# Changing a minibinder against a PA2169 family protein

The target is a PA2169 family four-helix-bundle protein from Cytophagales.

Target sequence: MKNTMEKAQSVLKRLIKLHYDRIEGYERAKDDTTDADLLALFSFYAQQSRQFRADLNAEIVKYGGELPSDNTFLGDIHKAWMDLKAAVTGKDRETVLSSCEFGEQTIVGSYEDALKFDDDDVRIPDALYAVLTNQLEELRAAKNRIAVLHAHAD

Starting binder sequence: HLQPLTPEEDKKLRAMEENLDKIFLQFHLTYNRAEDFDIFYGDDDNEDHKAIGQALKDKAEAFLEEFLYNFAPFVKYFIPARHR

All structures here are models, and every effect on binding is computed from them rather than measured.

## E17S

E17, in the binder's first helix, rests against target K85. Changing it to serine is predicted to be tolerated, and the starting design remains the running best. Serine still touches K85, which suggests that this contact needs neither a long side chain nor a negative charge.

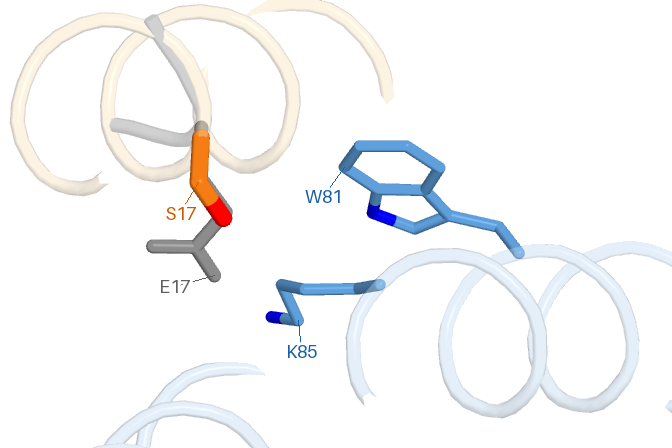
E17S beside target W81 and K85, with the old side chain overlaid in gray, the new one orange and target residues blue. Only one of the repeated predictions is pictured each time, with dashes for its possible hydrogen bonds; the discussion ignores those that don't recur across predictions.

## F24V/E35Q

In the first helix, binder F24 sits among target I77, H78, W81 and F102, while E35 forms a salt bridge with target R14. The mutant is predicted to bind more weakly and is dropped. Its placement on the target is too uncertain to read contacts from. Lost hydrophobic bulk, lost charge or both could be responsible.

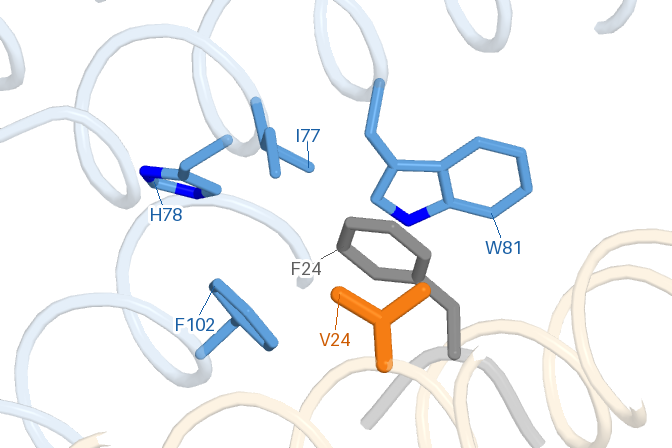
F24V with target I77, H78, W81 and F102.

## F24M

Binder F24 now changes alone, putting flexible methionine into the same largely hydrophobic patch. Predicted affinity is about the same, so phenylalanine stays. M24 keeps target I77, W81 and F102 and loses H78. An aromatic ring appears dispensable if the replacement is nonpolar and reaches far enough.

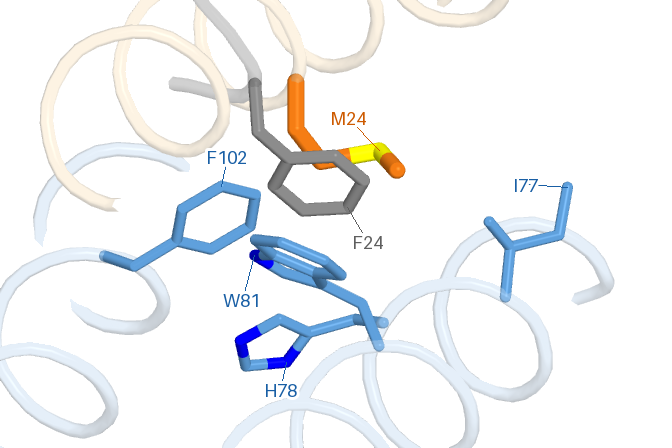
F24M among target I77, H78, W81 and F102.

## D36T

Binder D36, late in the first helix, makes a salt bridge to target R14 and a hydrogen bond to S110, and lies close to the target's acidic D113. Threonine is predicted to improve binding greatly, and this mutant becomes the running best.

T36 gives up both polar bonds and lies against target D113 and F117. Binder R33 also gains contact with F117. The likely reason for the gain is that a neutral side chain relieves repulsion from D113 while offering a methyl group to a partly nonpolar surface. A salt bridge is worth judging together with the charges around it.

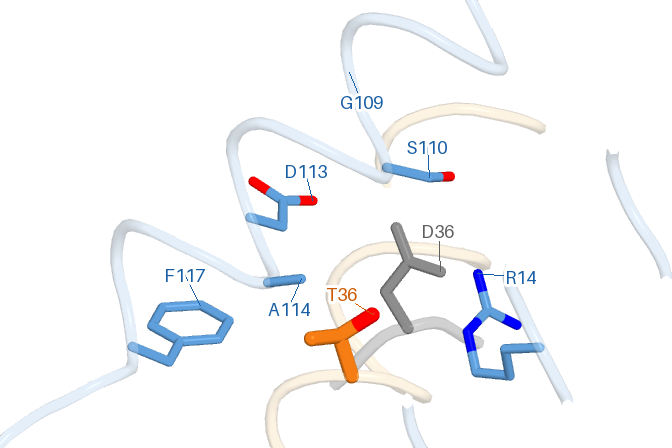
D36T with target R14, S110, D113 and F117.

## Y31N/F74D

Binder Y31, in the first helix, touches target L74. Binder F74, in the second, meets target W81, L84 and V88. The pair of changes is computed to be strongly unfavorable and is discarded. No reliable bound arrangement emerges. Small polar residues probably cover these hydrophobic surfaces poorly, though the cost cannot be divided between the two changes.

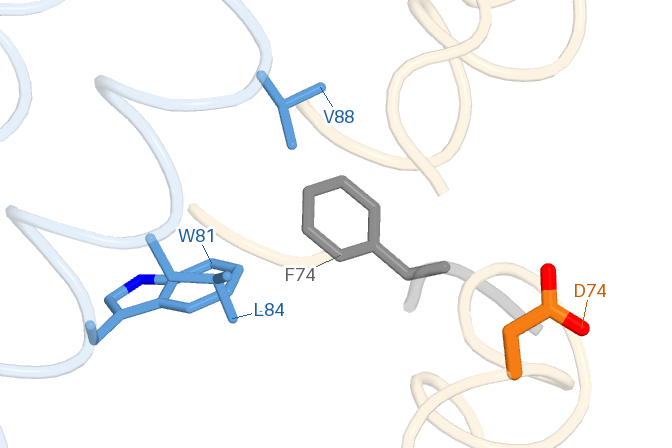
F74D laid onto the earlier design's pose, near target W81, L84 and V88.

## D44V

D44 lies in a binder loop and only grazes target M1. Valine is predicted to be tolerated, leaving the running best unchanged. It brushes M1 just as lightly, and neighboring binder D43 gains a salt bridge to target K7 without evident benefit. Position 44 seems too peripheral to matter much.

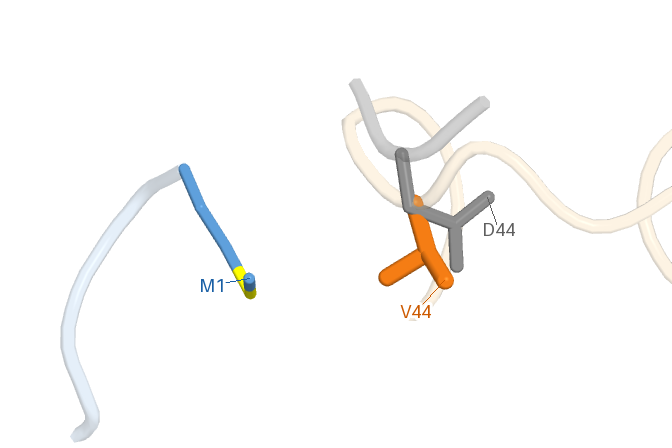
D44V near target M1.

## L13A/F67L

Binder L13, in the first helix, contacts target V88 and T89, and F67, in the second, contacts target W81. Shrinking both leaves predicted affinity about level, and neither change is kept. A13 scarcely reaches its partners, and L67 has no consistent contact. Either the original contacts contribute little or new ones compensate, such as binder L5 against target V88.

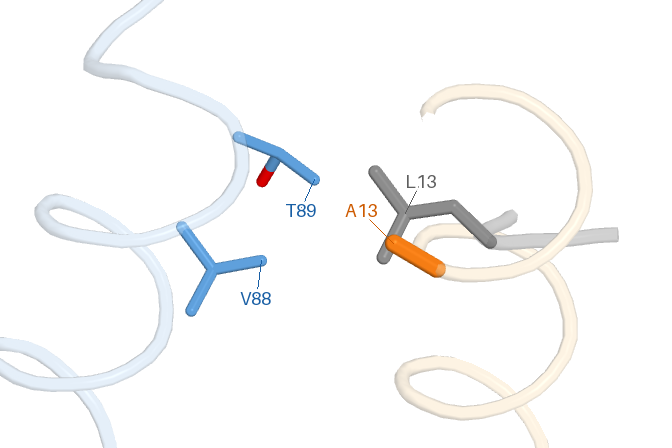
L13A beside target V88 and T89.

## F40V

Near the end of the first helix, binder F40 nestles among target V11, A114, F117, V122 and I124, and its backbone hydrogen-bonds to target K7. Valine is predicted to impair binding, so F40 stays. The backbone bond survives, but the side chain reaches only F117 and V122. Valine is probably too short to fill this hydrophobic pocket.

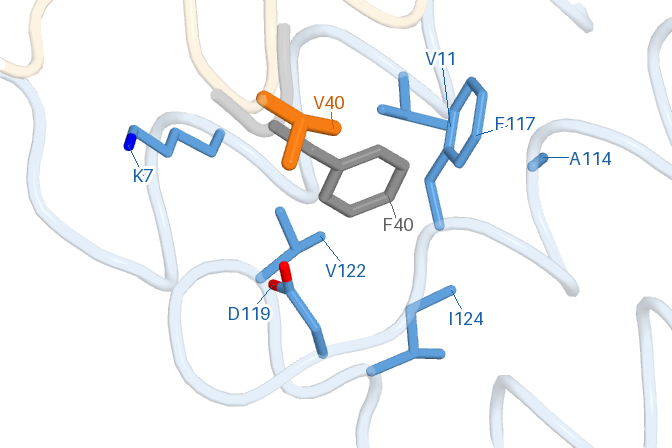
F40V with target K7, V11, A114, F117, V122 and I124.

## E18K/F24L

Binder E18, in the first helix, has no lasting target contact, while F24 lies against target I77, W81 and F102. This mutant is predicted to bind more tightly and becomes the running best, adding both changes to D36T.

L24 keeps the same partners, binder H28 now reaches target I77, and K18 comes just within reach of target E94. Leucine may fit the patch more comfortably, and lysine should suit an acidic neighbor better than glutamate does. Neither change is tested alone, so the credit stays with the pair.

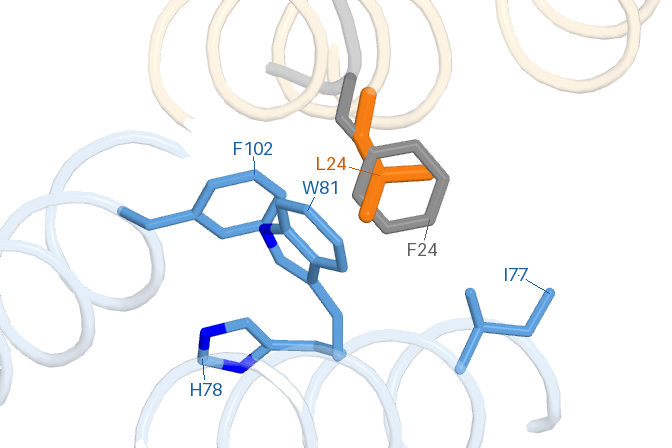
F24L among target I77, H78, W81 and F102.

## R33K/F40W

Binder R33, in the first helix, forms a salt bridge with target D113 and touches F117, while F40 occupies the pocket around target V11. The changes are computed to be roughly neutral and are not carried forward. K33 preserves the bridge, though it sits near the target's positive K116. W40 retains V11 and hydrogen-bonds to the backbone of target A114. Each replacement seems to preserve the chemistry that matters.

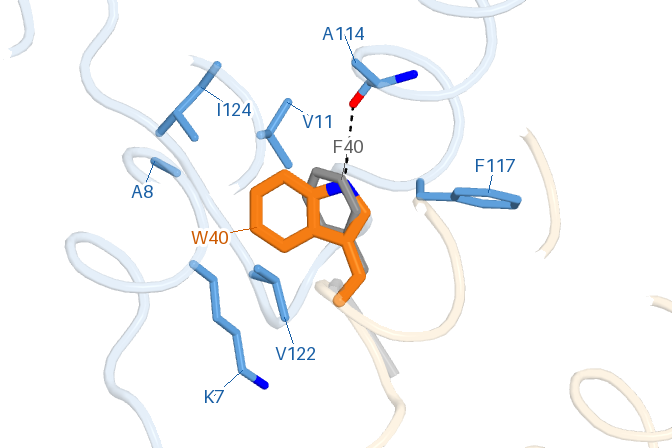
F40W with target K7, V11, A114, F117, V122 and I124.

## H28V

Midway along the first helix, binder H28 touches target L74, I77, F102 and T106 and hydrogen-bonds to the L74 backbone. Valine is predicted to be tolerated, and the running best keeps histidine. V28 contacts only F102 and T106. The contacts do not explain why these losses cost so little.

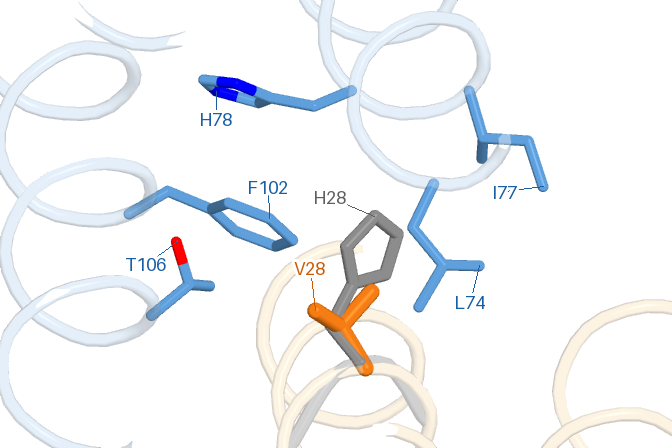
H28V beside target L74, I77, F102 and T106.

## L25Y

Binder L25, also in the first helix, leans on target F102 and Q105. With tyrosine, predicted affinity is far lower, so leucine stays. Y25 has the same partners, while binder E17 loses target W81 and approaches the like-charged E94. These shifts hardly account for so large a drop. The bulkier ring and its hydroxyl may simply fit poorly here.

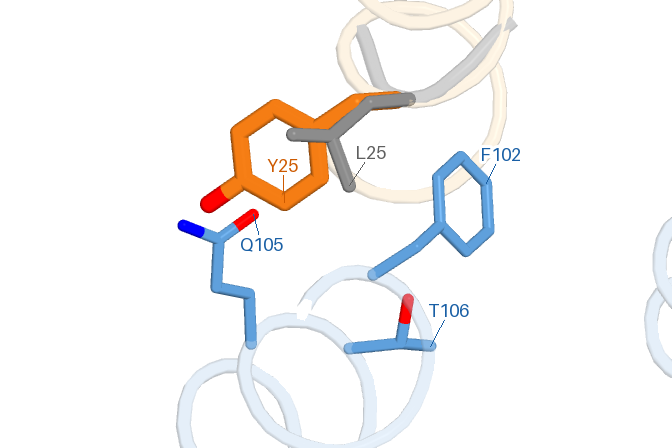
L25Y with target F102, Q105 and T106.

## F40I/P73N

Binder F40 contacts target V11, A114, F117 and I124, whereas P73, in the second helix, has no stable partner on the target. The mutant is computed to be unfavorable and is set aside. Like valine, I40 rests on just F117 and V122, losing V11. The resemblance suggests that side chains branching next to the backbone suit this pocket poorly, although P73N may contribute.

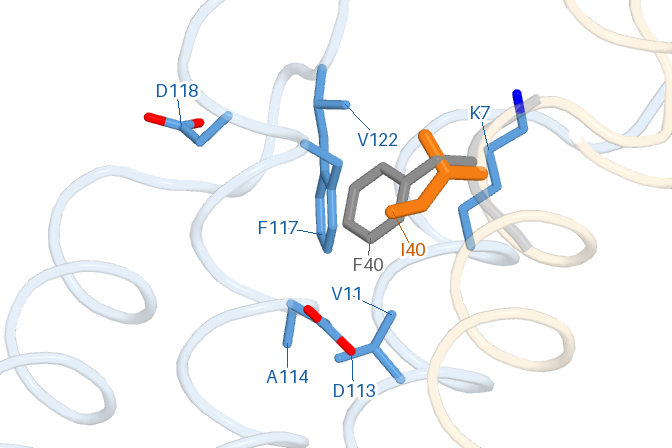
F40I with target K7, V11, A114, F117 and V122.

## L24F/R33A

This mutant restores phenylalanine at binder position 24, against target I77, W81 and F102, and trims R33, the salt-bridge partner of target D113. It is predicted to bind more weakly, and the running best stands. F24 keeps leucine's partners, but A33 loses the bridge and only skims target D113 and F117. That loss is a plausible cause, but cannot be separated from the reversal at 24.

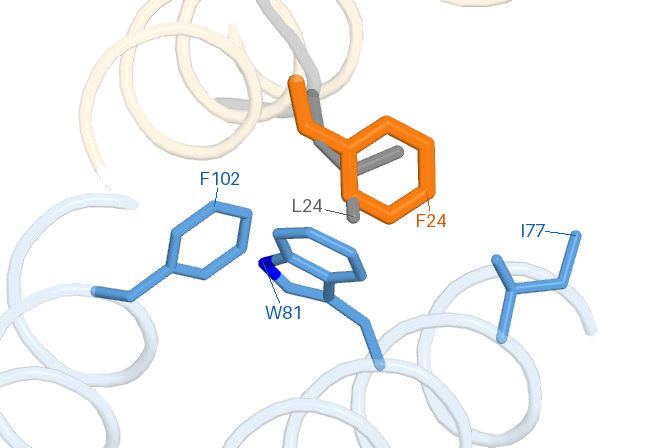
L24F among target I77, W81 and F102.

## L13V/F78Y

Binder L13 touches target V88, while F78, in the second helix, makes no consistent contact in the running best. The combination is predicted to be advantageous and becomes the new running best.

V13 now only brushes V88, and Y78 settles against it. Binder F67 regains target W81, while binder R82 loses its hydrogen bond to the V88 backbone. The two helices may share this surface better, though neither change can be credited alone.

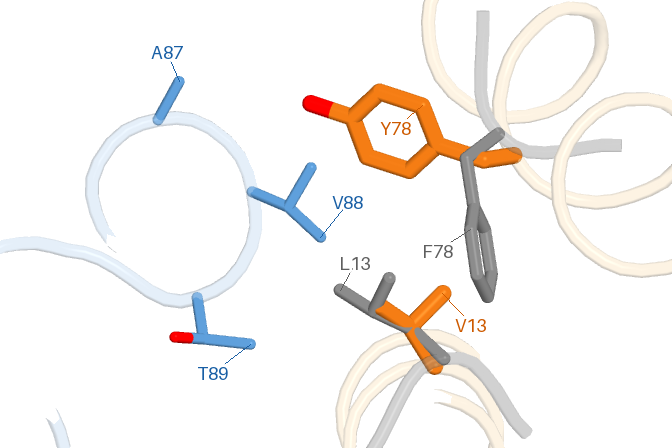
L13V and F78Y around target A87, V88 and T89.

## F40L/Y41H

Binder F40 fills its hydrophobic pocket, and adjacent Y41 both lies against target F117 and hydrogen-bonds to its backbone. Predicted affinity is essentially unchanged, so the changes are not adopted. H41 keeps the hydrogen bond, and L40 holds target V11 and F117. Reaching V11 may be what separates leucine and tryptophan from valine and isoleucine here.

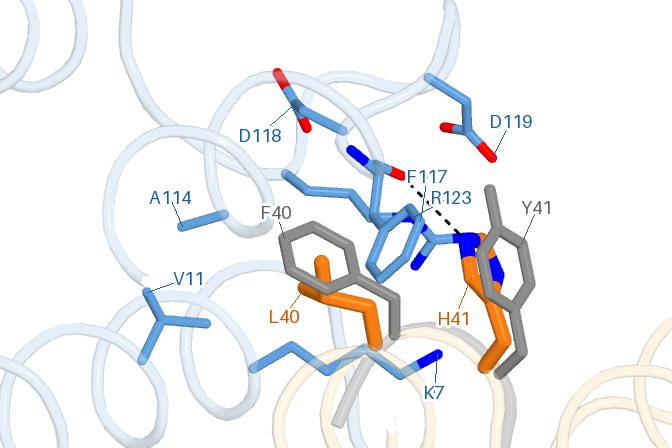
F40L and Y41H with target K7, V11, A114 and F117.

## The final design

The best design overall carries L13V/E18K/F24L/D36T/F78Y. It is predicted to bind far more tightly than the start, and its interface is modelled with confidence.

Final binder sequence: HLQPLTPEEDKKVRAMEKNLDKILLQFHLTYNRAETFDIFYGDDDNEDHKAIGQALKDKAEAFLEEFLYNFAPFVKYYIPARHR

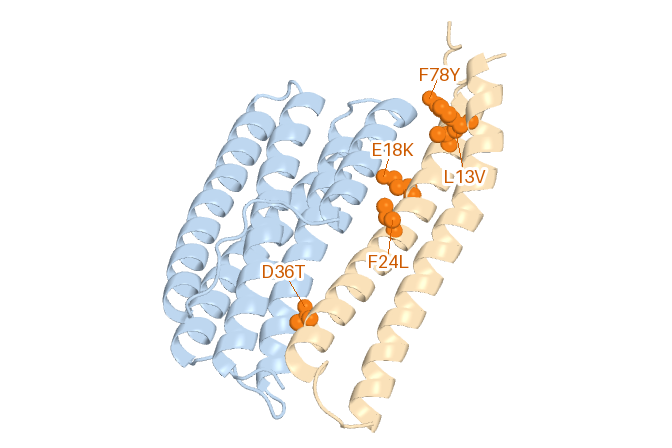
The final complex, with the target pale blue, the binder pale orange and side chains that differ from the start as orange spheres.

## What the predictions favor

The binder's first helix carries most of the interface. Against target I77, W81 and F102, the predictions favor a nonpolar residue with enough reach at position 24: leucine appears in the best design, and phenylalanine and methionine perform alike. At 25, leucine is strongly preferred to tyrosine. Position 40 appears to need a hydrophobic side chain that spans target V11 and F117, as phenylalanine, tryptophan and leucine do.

Near target D113, the predictions favor neutral threonine at binder position 36, the clearest single gain, and probably arginine or lysine at 33. Binder K18, which forms a salt bridge with target E94 in the final model, is supported only together with L24. Likewise, binder V13 and Y78 are favored as a pair around target V88.

The predictions argue against aspartate at 36, tyrosine at 25, and valine or probably isoleucine at 40. They also disfavor F24V/E35Q and, strongly, replacing both binder Y31 and F74 with small polar residues.